# Fitting a minibinder to a PAS domain

The surface this binder covers is a stretch of β-sheet on a PAS domain-containing protein from Nostocales: an exposed strand near the start of the chain, and beside it a face of aromatic, aliphatic and small polar side chains.

Target sequence: MNIILSKAQETNISQKKSLTRHHPSKYGVIVFDYQLQIDHINQQAQTMTGWELHEAKGKIFTEILKVVEQKTLLNLENTIISTIQERATLYFHNGILLMAKNGNMISIASSTNSFKNNQNKLTGGVIVFWEAT

Starting binder, 92 residues: SEEEAEKKVDEIRKEIVKAIEKYLKKNGKKVTMKKLKKFSVKEAKKILEKHGVKFNINPKEPEKGILLLIIVFDVDGIIFVIIIKIKLEEEN

Backbone model:
Amino acid sequence: MNIILSKAQETNISQKKSLTRHHPSKYGVIVFDYQLQIDHINQQAQTMTGWELHEAKGKIFTEILKVVEQKTLLNLENTIISTIQERATLYFHNGILLMAKNGNMISIASSTNSFKNNQNKLTGGVIVFWEAT
Amino acid sequence: SEEEAEKKVDEIRKEIVKAIEKYLKKNGKKVTMKKLKKFSVKEAKKILEKHGVKFNINPKEPEKGILLLIIVFDVDGIIFVIIIKIKLEEEN
Repeated sequence: MNIILSKAQETNISQKKSLTRHHPSKYGVIVFDYQLQIDHINQQAQTMTGWELHEAKGKIFTEILKVVEQKTLLNLENTIISTIQERATLYFHNGILLMAKNGNMISIASSTNSFKNNQNKLTGGVIVFWEAT
Repeated sequence: SEEEAEKKVDEIRKEIVKAIEKYLKKNGKKVTMKKLKKFSVKEAKKILEKHGVKFNINPKEPEKGILLLIIVFDVDGIIFVIIIKIKLEEEN
């Protein structure tokens, strides 16, 4: 099974003024395969995590997307992995912190979608994350 | 091929964007976030189904007045992500 590069493009639509231009995305994207290994990350994901694509590709995604619960500082790695394997979606609207490679902490929201085959086995998935207020 | 898949993705993205733009222009100030979200998910689903791709659509409201439409789909084993950000504004 080959999971190859995703491209994430943000298209902005405004009711007041219609402006369709390519802008740097505010949304980090990680694409992972059935072994949870990174196939691709976009530029925003590289900026937020501090990992470049060539460094990140092939790593287990939790090695670069290191998140903790904001109130307890509990590592959420096992929770995220088990949820991906059990369910098709996982959403954190707030309350988690991303630990960047340089040690900076960023409050984020995230949405995870996984794909499964007819045997209910994980084939891959996507994580979209962004800075939360 | 990756190039053919990318062209299909771009076609799908343009169709979805055009449909949402047409909806906003036609309905003007009567558009609520609830109505926009419902239309956008329904129309994106219709377009993705027409193209025969496996997909997930995830509407999110990251902040007031913003609908973020996260669309993940599979074209020939390649996963693509489209993020459409729609801003609803009232003039002050």

The binder's third strand pairs with the target's Q9, T11, I13 and Q15 through backbone hydrogen bonds. Its second strand lies against the target's Y27, F115, V126, V128 and W130, and its first helix covers the target's T11 and I13.

All structures here are computed, and every verdict on binding comes from a prediction of the interface, not a measurement. Each mutant is made from, and compared with, the template, meaning the best design so far. Substitutions are always in the binder.

## I79->Y + V81->N

What happens when the third strand takes both a tyrosine and an asparagine? The mutant is predicted to bind more weakly, and the starting design remains the template.

Binder I79 rests against the target's I3 and F115, and binder V81 against its A8 and V126. The mutant cannot be placed reliably, so its contacts are unknown. A bulky ring or a polar amide could each disturb this greasy patch, but their effects cannot be separated.

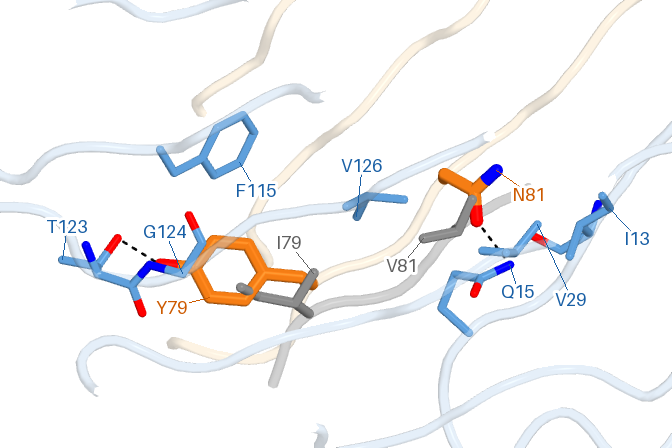
I79->Y + V81->N near the target's V29, F115, G124 and V126, with old side chains gray, new ones orange and target residues blue. Each close-up shows one of several predicted models, with close polar atoms joined by dashes; the discussion ignores those that don't recur across predictions.

## V17->E + E91->P

How does the design respond to a glutamate in the first helix and a proline near the tail? Predicted binding is about the same, and neither is kept.

Like the valine, binder E17 lies against the target's T11 and I13, and it adds a hydrogen bond to T11. Position 91 makes no lasting contact in either form. Elsewhere, binder K87 loses its backbone bond to the target's Q15, so gain and loss may cancel.

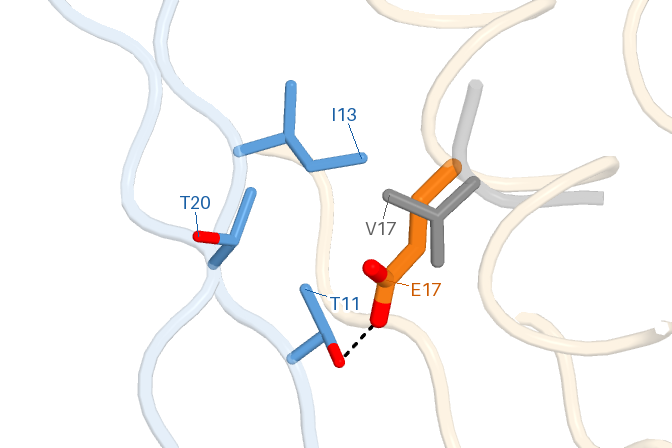
V17->E beside the target's T11, I13 and T20.

## K60->R

Does it matter which positive side chain occupies this first-strand position? Arginine is predicted to bind more tightly, and the mutant becomes the template.

Both side chains lie against the target's Y91 and W130, but arginine also forms a hydrogen bond to its S111. The flat guanidinium group suits aromatic neighbors and offers more hydrogen-bond donors than lysine does. That probably explains the gain, which comes even though binder K87 loses its backbone bond to the target's Q15.

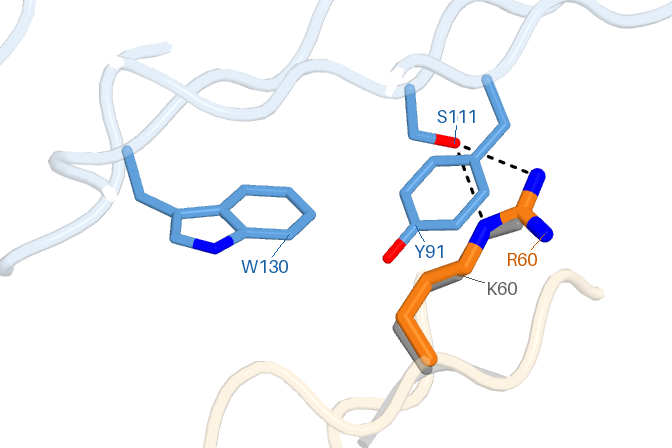
K60->R with the target's Y91, S111 and W130.

## D10->V

What comes of trading an acid in the first helix for valine? No real change in binding is expected, so the template stands.

Binder D10 only grazes the target's Q9, and valine has no consistent partner. The position seems too peripheral for this swap to count.

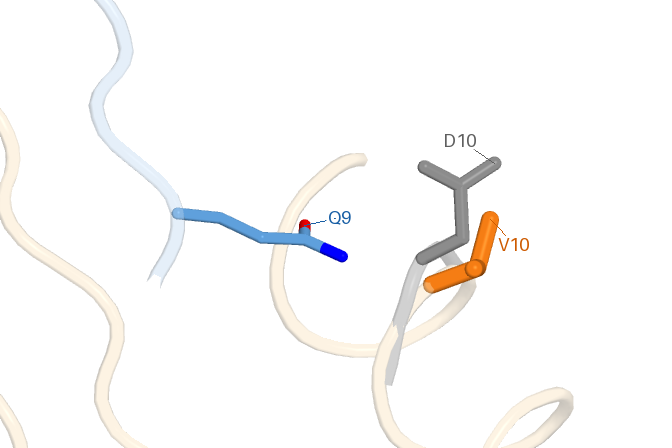
D10->V near the target's Q9.

## N58->Y

What does an aromatic ring do at this point in the first strand? It is expected to hurt binding badly, and asparagine stays.

Binder N58 forms a hydrogen bond with the target's N113. With tyrosine, no trustworthy arrangement of the complex emerges. Plausibly the ring is too large for the site and cannot reproduce the bond made by the compact amide.

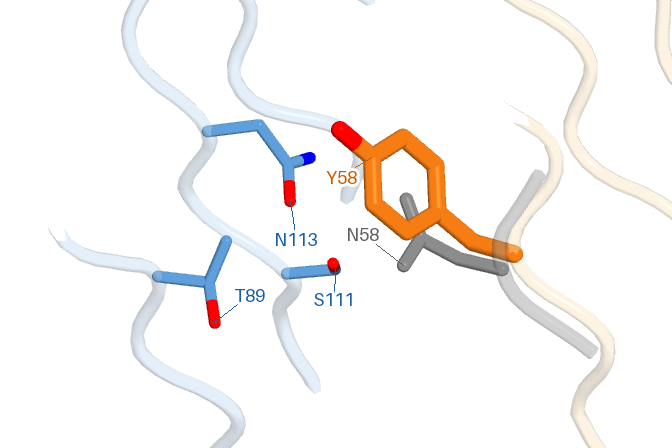
N58->Y among the target's T89, S111 and N113.

## L88->Q

What if the leucine just past the third strand turns polar? Predicted binding holds level, and the substitution is dropped.

Binder L88 leans on the target's Q15, whereas glutamine finds no stable contact. A leucine against a polar side chain at the rim evidently contributes little.

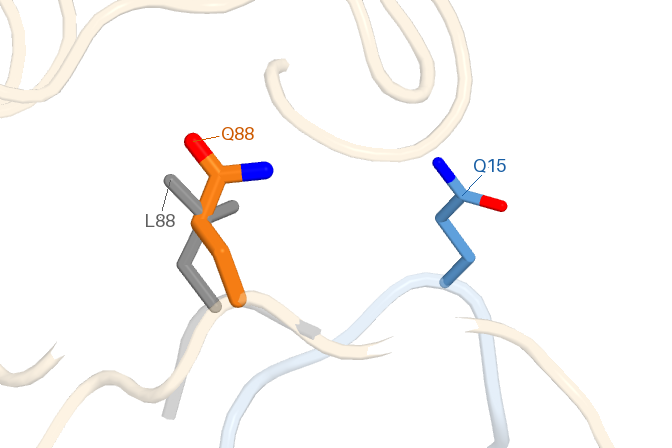
L88->Q next to the target's Q15.

## I82->V

Does shortening this third-strand isoleucine make a difference? The mutant is predicted to bind much as the template does, and is set aside.

Either residue merely brushes the target's Q9. Both are β-branched and comfortable in a strand, so there is little to gain or lose.

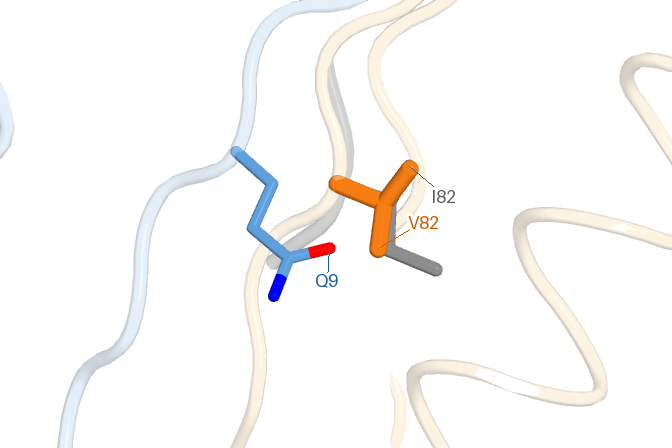
I82->V near the target's Q9.

## I78->V

How does the same shortening fare at the start of that strand? It is expected neither to help nor to hurt, and the template is unchanged.

Binder I78 touches the target's L5, while valine touches its I4 instead. One hydrophobic contact replaces another, which suggests a loose fit against the target's N-terminal segment.

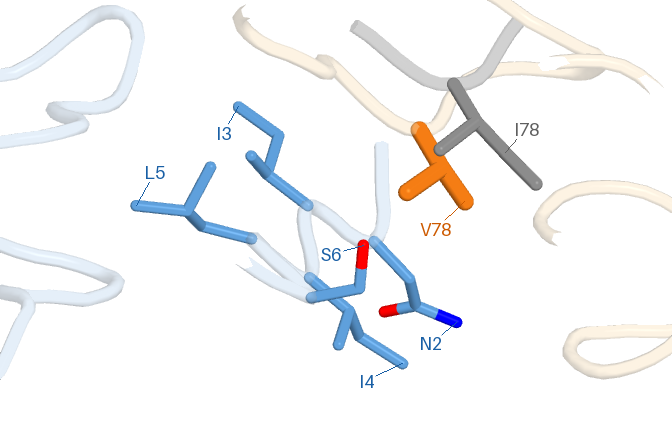
I78->V alongside the target's I3, I4 and L5.

## K85->E

What follows from reversing a charge in the third strand? This mutant is predicted to bind far more tightly and takes over as the template, carrying R60 with it.

Binder K85 lies against the target's N12 and Y27, with its positive charge close to that of the target's K26. Glutamate keeps the backbone bonds to the target's T11 and I13, forms a salt bridge with K26 and accepts a hydrogen bond from Y27. Turning repulsion into attraction is the likely cause. Elsewhere, binder N58 gains a hydrogen bond to the target's T89, and binder K87 regains its backbone bond to the target's Q15.

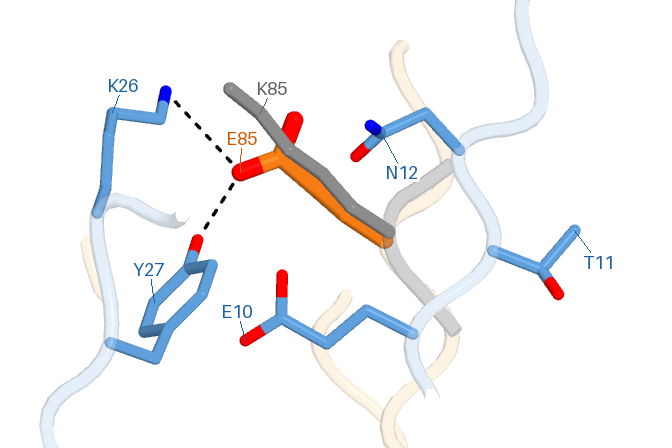
K85->E with the target's N12, K26 and Y27.

## E6->I + E85->Y

What is the effect of replacing these glutamates with isoleucine and tyrosine? Much weaker binding is predicted, so both glutamates are retained.

Binder position 6 hardly reaches the target's K7 before or after. Binder Y85 keeps the backbone pairing and settles against the target's N12, H22 and Y27, but gives up the salt bridge to K26 and the hydrogen bond to Y27. Binder E63 picks up a salt bridge with K26, while binder R13 loses its hold on the target's Q9 and T11. Losing the acid at 85 is the likelier culprit, though the substitution at 6 may share the blame.

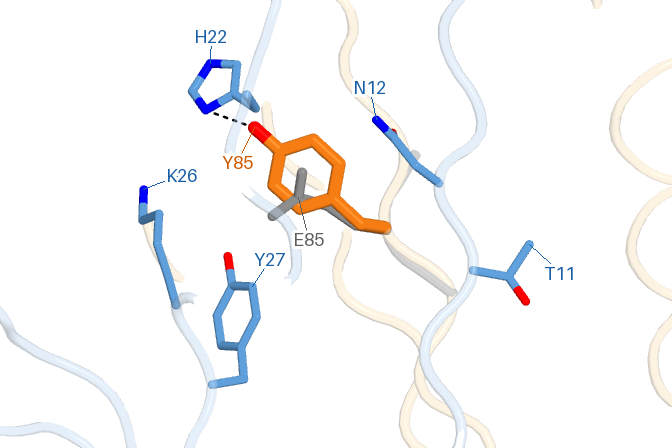
E85->Y among the target's N12, H22, K26 and Y27.

## V17->A

How does alanine do at this helix position? The prediction for binding hardly moves, and valine remains.

Alanine only skims the target's T11 and I13, which valine covers. Binder E21 comes to rest on I13, perhaps making up the difference.

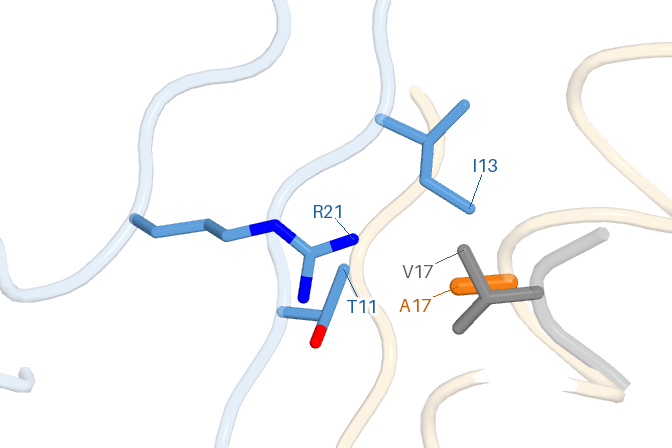
V17->A opposite the target's T11 and I13.

## I78->K + I84->M

What do a lysine and a methionine bring to the third strand? The mutant is expected to bind about as well as the template, which stays in place.

The binder shifts on the target. Its residue 78 moves from the target's L5 to K16, and its M84 lacks the contact that isoleucine makes with the target's I13. Binder R13 also lets go of the target's Q9 and T11. These contacts do not explain why the outcome is level.

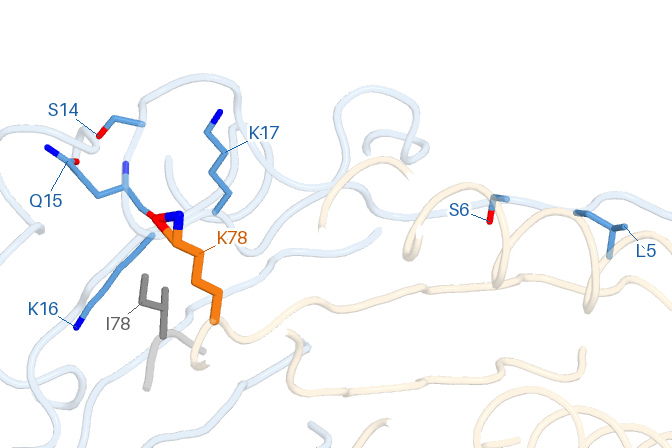
I78->K with the target's L5, Q15 and K16.

## I78->E + I83->L

And if that strand takes a glutamate and a leucine? Together they are expected to help binding, and both enter the template.

Binder E78 gives up the contact with the target's L5 and only just reaches its K7. Binder L83 does what isoleucine does, bonding through its backbone to the target's Q9 and T11 and nestling against E10, Y27 and V128. Elsewhere, binder P62 gains contact with the target's Y27, and binder E63 a salt bridge with its K26. Binder L24 and N58 lose contacts with the target's Q15 and T89, respectively. A snugger fit around K26 and Y27 may underlie the gain, but neither substitution can be credited alone.

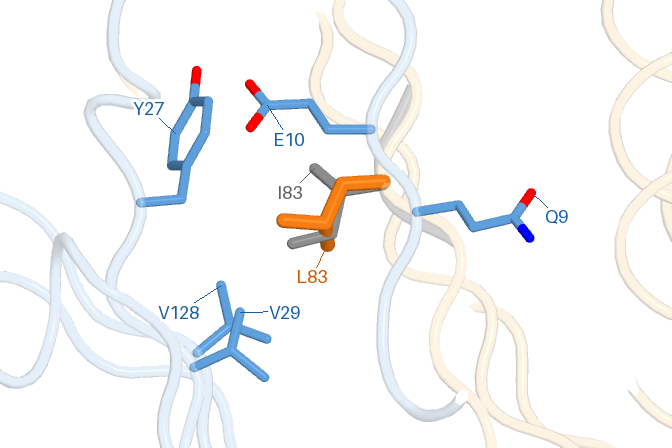
I83->L with the target's E10, Y27 and V128.

## K29->N

Does removing a positive charge from this loop matter? Binding is predicted to be essentially unaltered, so lysine stays.

Binder K29 has only a glancing contact with the target's Q15, and asparagine has no dependable one. Neither seems to take much part in the interface.

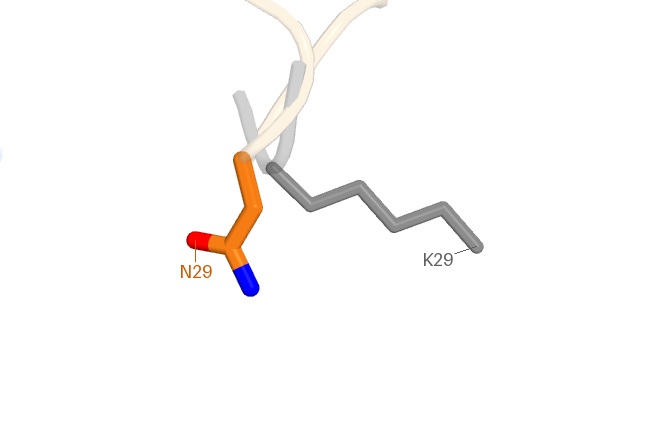
K29->N, with no target residue close enough to be drawn.

## L88->S

What about a small polar residue at position 88? Serine leaves predicted binding where it is and is not adopted.

Like glutamine, it loses the leucine's contact with the target's Q15, further evidence that this contact is dispensable.

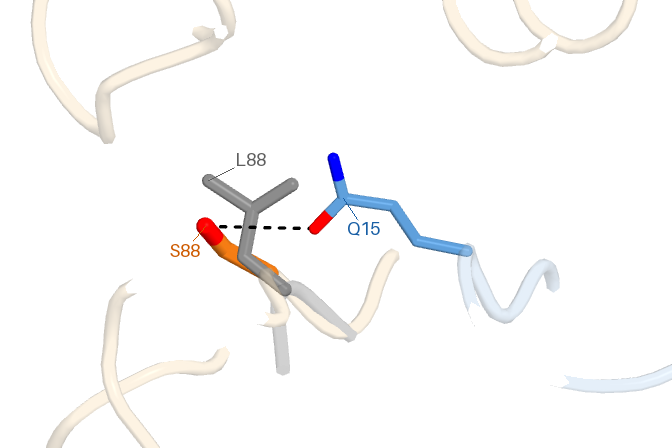
L88->S next to the target's Q15.

## V72->A

What results from trimming a valine in the second strand? The mutant and the template are predicted to bind about equally, and the template is kept.

Binder V72 meets the target's N113, F115 and V126, and alanine retains F115 and V126. Binder I79 and V81 gain contacts with the target's G125 and V29, respectively, so the neighbors may compensate for the lost bulk.

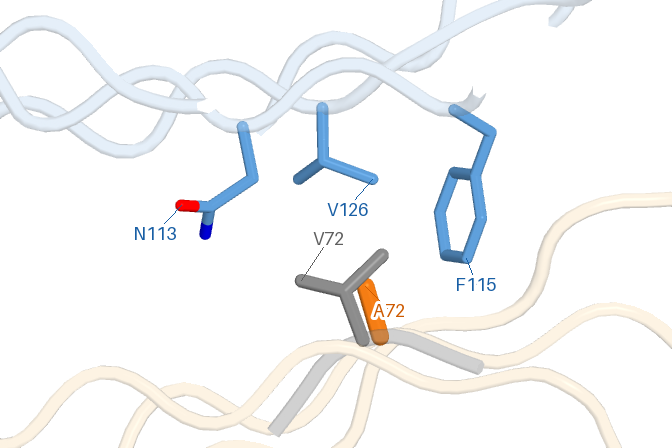
V72->A facing the target's N113, F115 and V126.

## The best design

The best design carries K60->R + I78->E + I83->L + K85->E. It is predicted to bind far more tightly than the starting binder, with a confidently modelled interface.

Final sequence: SEEEAEKKVDEIRKEIVKAIEKYLKKNGKKVTMKKLKKFSVKEAKKILEKHGVKFNINPREPEKGILLLIIVFDVDGEIFVILIEIKLEEEN

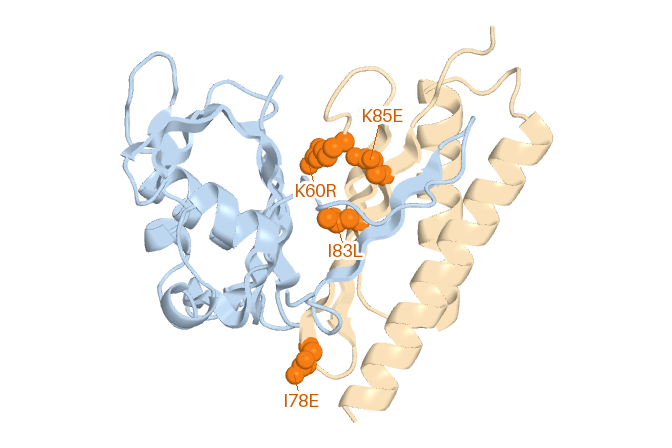
The whole final complex, with the target pale blue, the binder pale orange and the side chains that differ from the start as orange spheres.

## What this target wants

The predictions favor a binder strand, here positions 81 to 87, that pairs with the target's backbone from K7 to Q15. Beside it, aliphatic side chains at binder positions 68, 70, 72, 79, 81 and 83 cover the target's Y27, F115, V126, V128 and W130. Alanine is tolerated at 72, and leucine at 83 is favored in combination with glutamate at 78.

The clearest preferences are polar. Binder position 85 does best with glutamate, facing the target's K26 and Y27. Position 60 prefers arginine to lysine, lying against the target's Y91 and W130 and bonding to S111. Position 58 suits a compact asparagine that reaches the target's N113.

The predictions argue against lysine at binder position 85, tyrosine at 58, and the pairs I79->Y + V81->N and E6->I + E85->Y. The substitutions tried at binder positions 10, 17, 29, 82 and 88 make little difference to predicted binding.